Student: What chemical problem does this site on the Yersiniaceae ANR family transcriptional regulator pose for an antibody Fv?

The target is: MAKVYNSKTPKSPSSAFLQLHTKAGALAERSLYRRAAEVWRGGHTSAGLTEQERDLCVHNADLCAGQAKYTGKPES

The starting design is: VH: EVQLVQSGAEVKKPGESLNISCKASGYTFTYYSIAWVRQLPGKGLEWMGIINRKDEDSRYSPSFQGQVTISADKSISTAYLQWRSLKASDSAVYYCARVNMIEWGFDLWGRGTLVTVSS VL: QSVLTQPPSVSGAPGQRVTISCAGSSSDSDGLIYVYWYQQLPGTAPKLLIYGIFFLPSGVPDRFSGSKSGTSASLAITGLQAEDEADYYCQSWEKPNHFTPVFGTGTKVTVL

The predicted pose of the binder on its target:
């Protein structure tokens, strides 16, 4: 059974989510998408994330991992 | 100012070639991907393809593979959409859009390039 | 080969609530559909309205909201205003190839 989410009024992202966004974003800007995916995936259980933010972390990790397949550049 | 500036409207005949451009300004071009999106008259948005910033590595929608070429020149922060031989059915508005590689949305769009192909 | 289906049009009077559905087979590894919403005012380029199903970019009024149920997502506009008359598109990333965006069929919102 698929999950149901109902957001009536979006709120500012949590501090925990913003920290992950900043860290993953810095890596993505350098094309380090495998590492960005690890940040999103590893961080999705962080304290202070909302349920919606945890789900979005998983979503972002999957997209970063897919992008990493195309860049192909080894991380040093 | 952060923007994508597209080349001007084009009026062409079937069989002619065309190269339209999308110049990025106000942000670091190589940090984002650029996608091209077609909008036929009175119709919806169709993704054509995407080019990654640094290596000019491009991917195409199956509907557009072999029909157009997507390229970039990172030294001038510009992406291109090219046809070797236009058809009347290519008459449309063509948008370039930046892909935010953090939230994965198309968060910046050019104003569009109207291409009219008629005899 | 994902298809995101939207109603062709919806309408409402000023102050009313309208909703736009976006239905498709796209899903992430957790079985949830994740969509982005774009507003295209007449004669203009699309503008990102909602990312990650619910989140509003800076500057987007909070009368816009997103939700999802199963493989369907929804955009709601409350307090409908004349300026909301536009075409609205959902967009998702195709699961087998996470670099392949798929746009919805589009919905024209008419303010009566």
């Amino acid at each position: 059974m698929a999950k149901v989410y109902n957001s009536k009024t979006p709120k500012s992202p949590s501090s925990a989510f913003l920290q992950l966004h900043t860290k993953a974003g810095a890596l993505a800007e350098r094309s380090l998408y495998r590492r960005a995916a690890e940040v999103w995936r590893g961080g999705h259980t962080s304290a202070g994330l909302t349920e919606q933010e945890r789900d979005l972390c998983v979503h972002n990790a999957d997209l970063c991992a897919g992008q990493a397949k195309y860049t192909g550049k080894p991380e040093s | 100012e952060v923007q994508l500036v597209q080349s001007g409207a084009e009026v062409k005949k079937p069989g002619e070639s065309l190269n339209i451009s999308c110049k990025a300004s106000g942000y670091t071009f190589t940090y984002y991907s650029i996608a091209w999106v077609r909008q036929l008259p009175g119709k919806g948005l169709e993704w054509m393809g995407i080019i990654n910033r640094k290596d000019e590595d491009s991917r195409y929608s199956p509907s557009f593979q072999g029909q157009v070429t997507i390229s970039a020149d990172k030294s001038i922060s510009t992406a291109y959409l090219q046809w070797r031989s236009l058809k009347a059915s290519d008459s449309a508005v063509y948008y370039c859009a930046r892909v935010n590689m953090i939230e994965w949305g198309f968060d910046l769009w050019g104003r569009g390039t109207l291409v009219t192909v008629s005899s | 080969q994902s298809v995101l289906t939207q109603p062709p049009s919806v309408s409402g009077a000023p102050g009313q609530r309208v909703t736009i559905s976006c239905a498709g087979s796209s899903s992430d590894s957790d079985g949830l559909i994740y969509v982005y919403w774009y507003q295209q005012l007449p004669g203009t380029a699309p503008k990102l309205l909602i990312y990650g199903i619910f989140f509003l970019p800076s500057g987007v009024p909070d009368r816009f909201s997103g939700s999802k149920s199963g493989t369907s997502a929804s955009l709601a506009i409350t307090g409908l205003q004349a300026e909301d008359e536009a075409d609205y598109y959902c967009q998702s990333w195709e699961k087998p190839n996470h670099f392949t965006p798929v746009f919805g069929t589009g919905t024209k919102v008419t303010v009566l």

Tutor: The mostly helical surface mixes leucines and aromatic rings with histidines and acidic side chains. A binder must cover the greasy parts without leaving buried polar groups unpaired. Every structure, gain, loss and neutral result here is computed rather than measured. Numbering is sequential along each chain.

Student: What does heavy-chain R59->L + light-chain Y34->T + light-chain G52->L do?

Tutor: It is predicted to be deleterious. Originally, R59 lies against target Y70, Y34 contacts target H59 and hydrogen-bonds to target D55's backbone, and G52 grazes target L56. No reliable pose emerges afterwards, and no single mutation can be blamed.

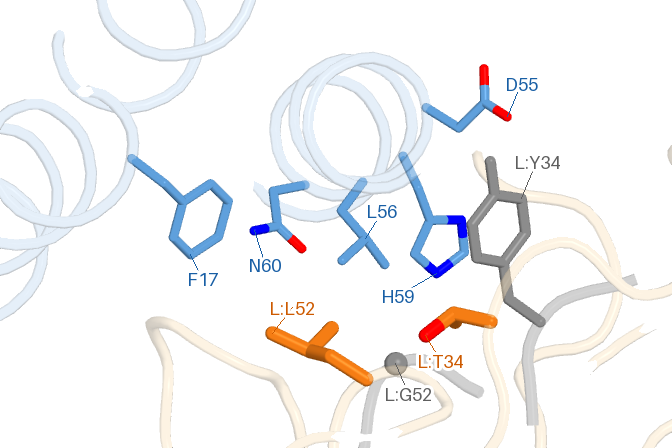
Light-chain Y34->T + G52->L near target D55, L56 and H59, with old side chains gray, new ones orange and target residues blue. In every panel, a dashed line is a polar contact in that particular model; the text goes by what most predictions agree on, which may be fewer bonds.

Student: And heavy-chain M101->Y + heavy-chain I102->S + light-chain W93->V?

Tutor: The modelled interface deteriorates. In the baseline, M101 meets target Y33 and Q67, I102 meets target H21 and G25, and W93 covers target L63. Resizing all three may spoil the fit, but the new arrangement is uncertain.

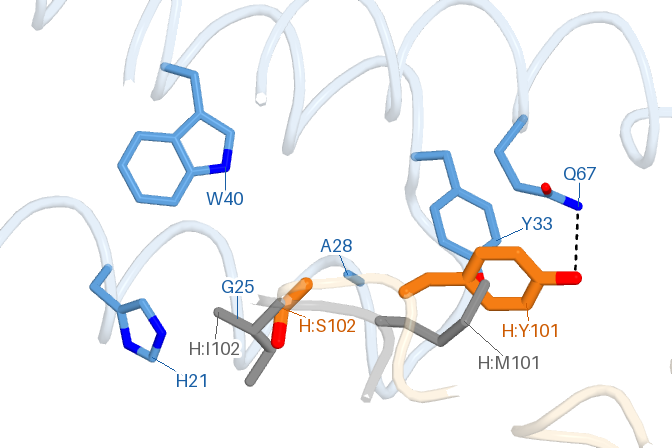
Heavy-chain M101->Y + I102->S near target H21, G25, Y33 and Q67.

Student: What about heavy-chain I102->Y + light-chain D30->A + light-chain F99->W?

Tutor: This step is predicted to be deleterious, with no dependable pose. Larger side chains might crowd target H21 and G25, beside I102, or target G66, beside F99. D30 has no steady contact to lose.

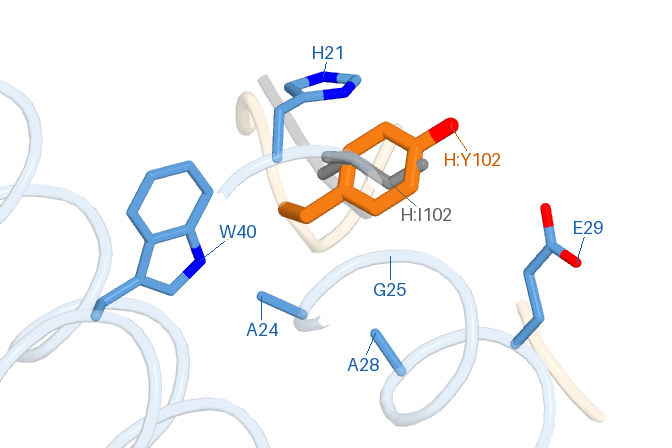
Heavy-chain I102->Y near target H21 and G25.

Student: How does heavy-chain W104->Y fare?

Tutor: The modelled interface deteriorates. This CDR-H3 tryptophan spans target L63, C64 and Q67. With tyrosine the binder cannot be placed confidently, suggesting that the broader indole ring matters.

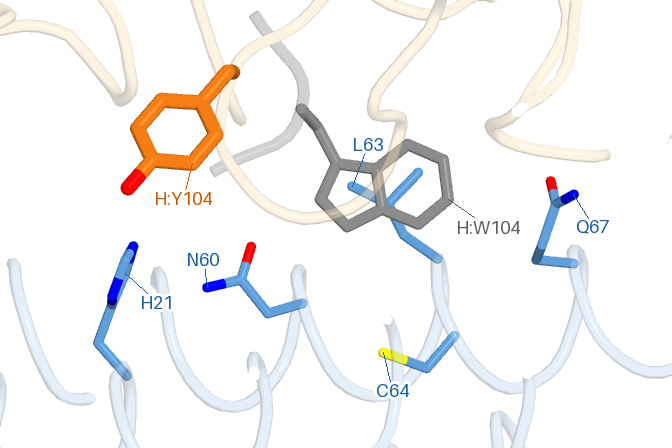
Heavy-chain W104->Y near target L63, C64 and Q67.

Student: And light-chain L32->I + F54->M + L56->Q?

Tutor: That is predicted to be neutral, so the baseline stands. Methionine keeps phenylalanine's contacts with target Y5 and Q52 but loses S7. Glutamine only brushes target P10, where leucine packs, and position 32 stays unengaged.

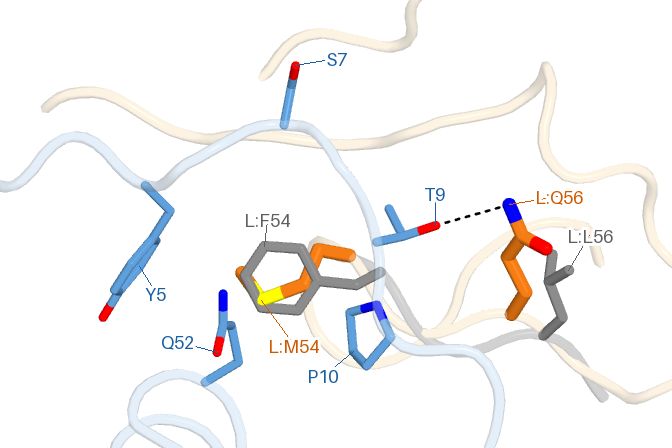
Light-chain F54->M + L56->Q near target Y5, S7, P10 and Q52.

Student: What happens with heavy-chain M101->P?

Tutor: The modelled interface holds level, and the mutation is not adopted. Proline keeps target Y33 but gives up Q67, while light-chain F55 picks up target F17. Methionine's reach seems dispensable.

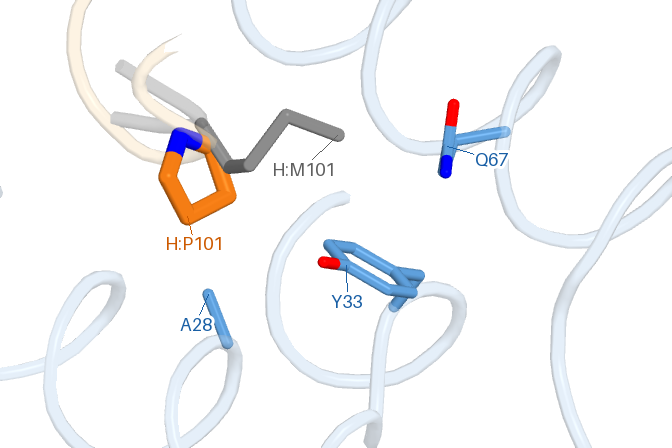
Heavy-chain M101->P near target Y33 and Q67.

Student: What about heavy-chain M101->P + heavy-chain I102->N + light-chain I53->Y?

Tutor: The modelled interface improves, and this becomes the baseline. Asparagine retains isoleucine's packing against target H21 and G25, while its amide adds hydrogen bonds to H21's backbone and side chain. Unlike the unengaged I53, Y53 lies against target Q52 and D55, hydrogen-bonding to Q52's backbone and to D55. Proline only grazes target A28 and Y33. Light-chain F54 gains target L56, and light-chain Y34 loses its packing against target D55. Since proline alone is neutral, the new polar contacts plausibly explain the gain, though their shares are unknown.

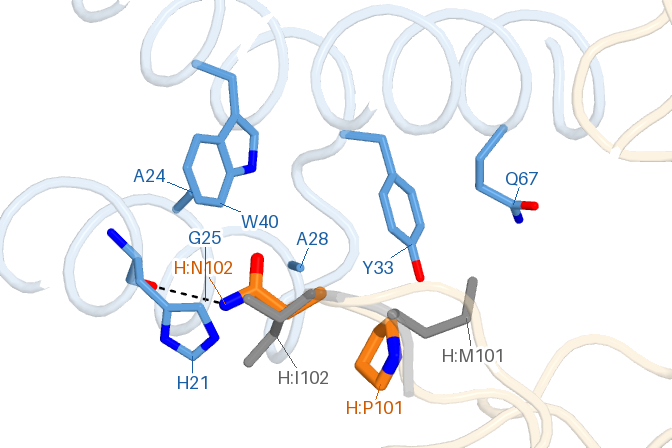
Heavy-chain M101->P + I102->N near target H21, G25, A28 and Y33.

Student: From there, what does light-chain Y36->F do?

Tutor: It is predicted to be deleterious. Removing the hydroxyl removes the hydrogen bond to target H59, which probably helps position the binder. The pose shifts, and although light-chain F99 gains target L63, F36 finds no steady partner.

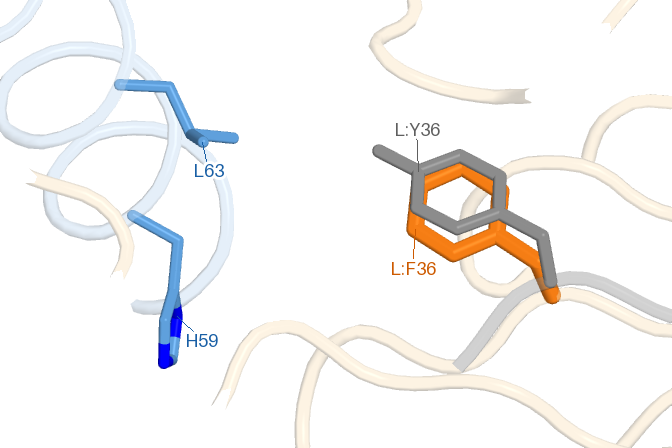
Light-chain Y36->F near target H59 and L63.

Student: And heavy-chain Y31->F + heavy-chain D55->S + light-chain F54->Y?

Tutor: The modelled interface deteriorates sharply. In the baseline, Y31 touches target E29, heavy-chain D55 forms a salt bridge with target K73, and F54 meets target E53 and L56. Losing the charge pair could contribute, but without a reliable pose the cause stays open.

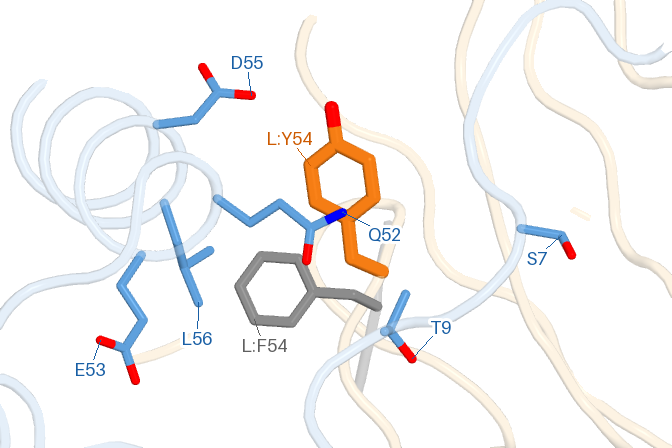
Light-chain F54->Y near target E53 and L56.

Student: How about heavy-chain Y31->R?

Tutor: It is predicted to be neutral, so tyrosine stays. Arginine rests against target E29 as tyrosine does, with no salt bridge appearing despite the opposite charges.

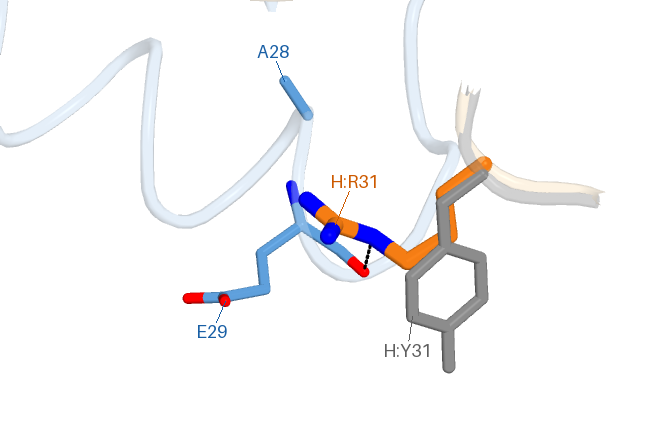
Heavy-chain Y31->R near target A28 and E29, with the old binder laid onto the new pose.

Student: What does light-chain F55->L do?

Tutor: It is predicted to be strongly beneficial and joins the baseline. Phenylalanine only skims target P10 and K11, whereas leucine settles against target F17 and L56. The smaller, branched side chain apparently fits that hydrophobic patch better. Light-chain Y34 also regains its packing against target D55, and light-chain D30 no longer sits near that like charge.

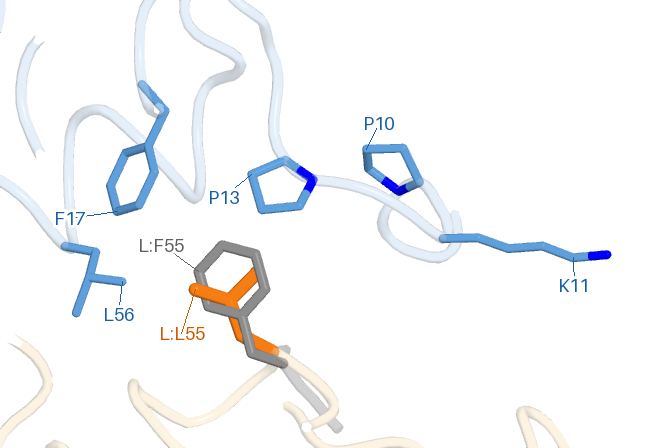
Light-chain F55->L near target P10, K11, F17 and L56.

Student: And light-chain W93->I?

Tutor: The modelled interface deteriorates greatly. Tryptophan covers target L63, which isoleucine hardly reaches. The pose shifts: light-chain Y34 trades packing against target D55 for L63 and bonds to target H59's backbone, while light-chain Y36 loses H59 and heavy-chain P101 loses target Y33. The large ring may keep these contacts aligned.

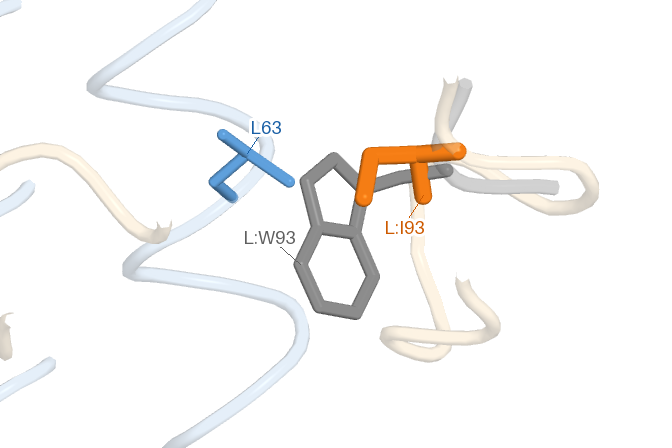
Light-chain W93->I near target L63.

Student: What about heavy-chain W104->V?

Tutor: It is predicted to be strongly deleterious. Tryptophan touches target Y33, L63, C64 and Q67, but valine retains only Q67. The light-chain Y36 hydrogen bond and heavy-chain P101 packing also vanish. Valine is presumably too small to span this surface.

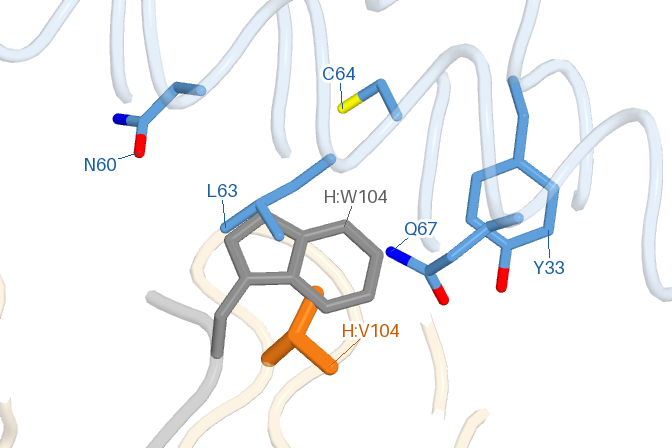
Heavy-chain W104->V near target Y33, L63, C64 and Q67.

Student: How does light-chain W93->F fare?

Tutor: The modelled interface deteriorates sharply, leaving no trustworthy pose. Being aromatic is apparently not enough to replace tryptophan against target L63.

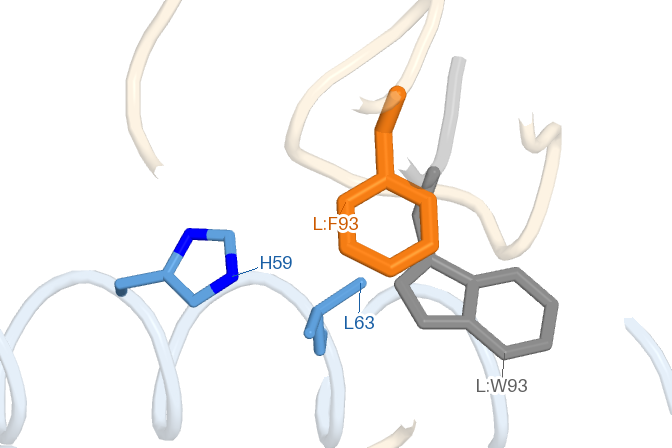
Light-chain W93->F near target H59 and L63.

Student: And heavy-chain D55->E + light-chain L56->R + light-chain P96->S?

Tutor: This step is predicted to be strongly deleterious. None of these residues steadily touches the target in the current baseline, and the variant cannot be placed reliably, so the contacts do not explain the result.

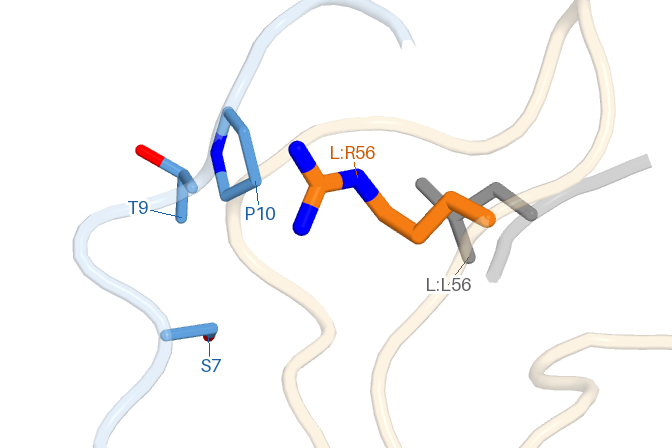
Light-chain L56->R near target S7, T9 and P10.

Student: What happens with light-chain W93->D?

Tutor: The modelled interface deteriorates greatly. Aspartate only grazes target L63, and as the pose shifts, heavy-chain Y31 loses target E29 and light-chain F99 loses target Q67. A carboxylate suits leucine poorly, but since isoleucine and phenylalanine also fare badly, losing the indole's size and shape is the likelier shared cause.

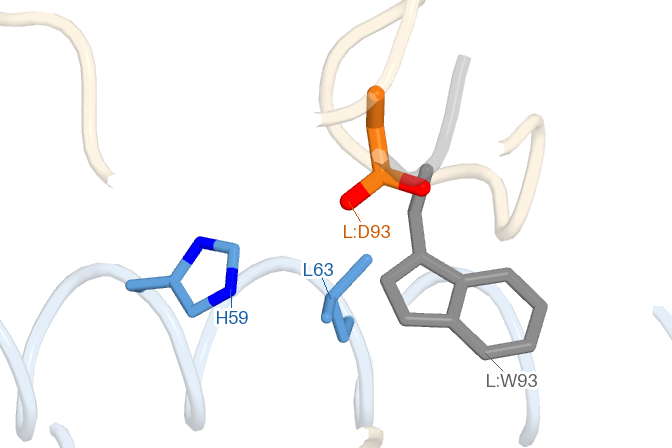
Light-chain W93->D near target H59 and L63.

Student: And heavy-chain Y31->N + Y32->L + W104->Y?

Tutor: It is predicted to be deleterious. Asparagine swaps packing against target E29 for a hydrogen bond to its backbone, and position 32 remains unengaged. Y104 keeps target L63 and C64 but loses Y33 and Q67. In the shifted pose, heavy-chain R53 loses its hydrogen bonds to target A28 and Y33. This fits the earlier W104->Y result, though the other mutations may contribute.

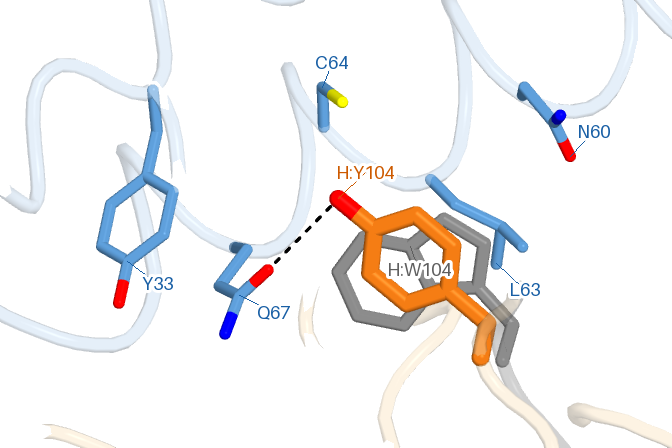
Heavy-chain W104->Y near target Y33, L63, C64 and Q67.

Student: Which design comes out best overall?

Tutor: The one carrying heavy-chain M101->P + I102->N and light-chain I53->Y + F55->L. It is predicted to be far better than the start, with moderate confidence in its interface.

Its sequence is: VH: EVQLVQSGAEVKKPGESLNISCKASGYTFTYYSIAWVRQLPGKGLEWMGIINRKDEDSRYSPSFQGQVTISADKSISTAYLQWRSLKASDSAVYYCARVNPNEWGFDLWGRGTLVTVSS VL: QSVLTQPPSVSGAPGQRVTISCAGSSSDSDGLIYVYWYQQLPGTAPKLLIYGYFLLPSGVPDRFSGSKSGTSASLAITGLQAEDEADYYCQSWEKPNHFTPVFGTGTKVTVL

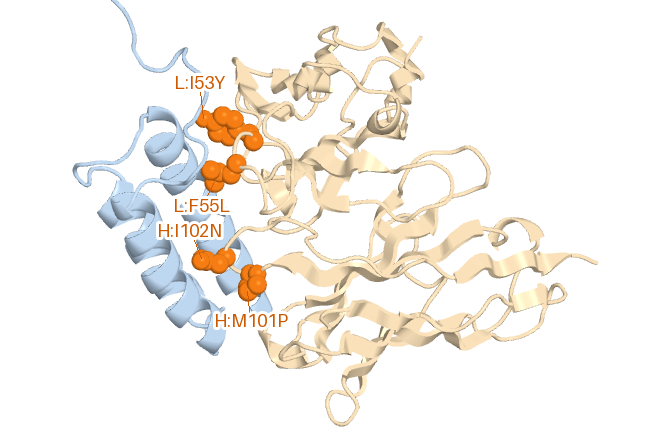
The final complex, with the target pale blue, the binder pale orange and side chains that differ from the start as orange spheres.

Student: So what does this target want from a binder?

Tutor: The predictions favor broad tryptophan rings at heavy-chain 104 and light-chain 93 around target L63, and a compact leucine at light-chain 55 against target F17 and L56. They also favor hydrogen-bonding partners for the polar groups: light-chain Y36 for target H59 and, on evidence from a combined step, heavy-chain N102 for target H21 and light-chain Y53 for target Q52 and D55. Heavy-chain 101 tolerates methionine or proline, and heavy-chain 31 tyrosine or arginine. The predictions argue against removing the light-chain Y36 hydroxyl or shrinking either tryptophan, even to another aromatic residue.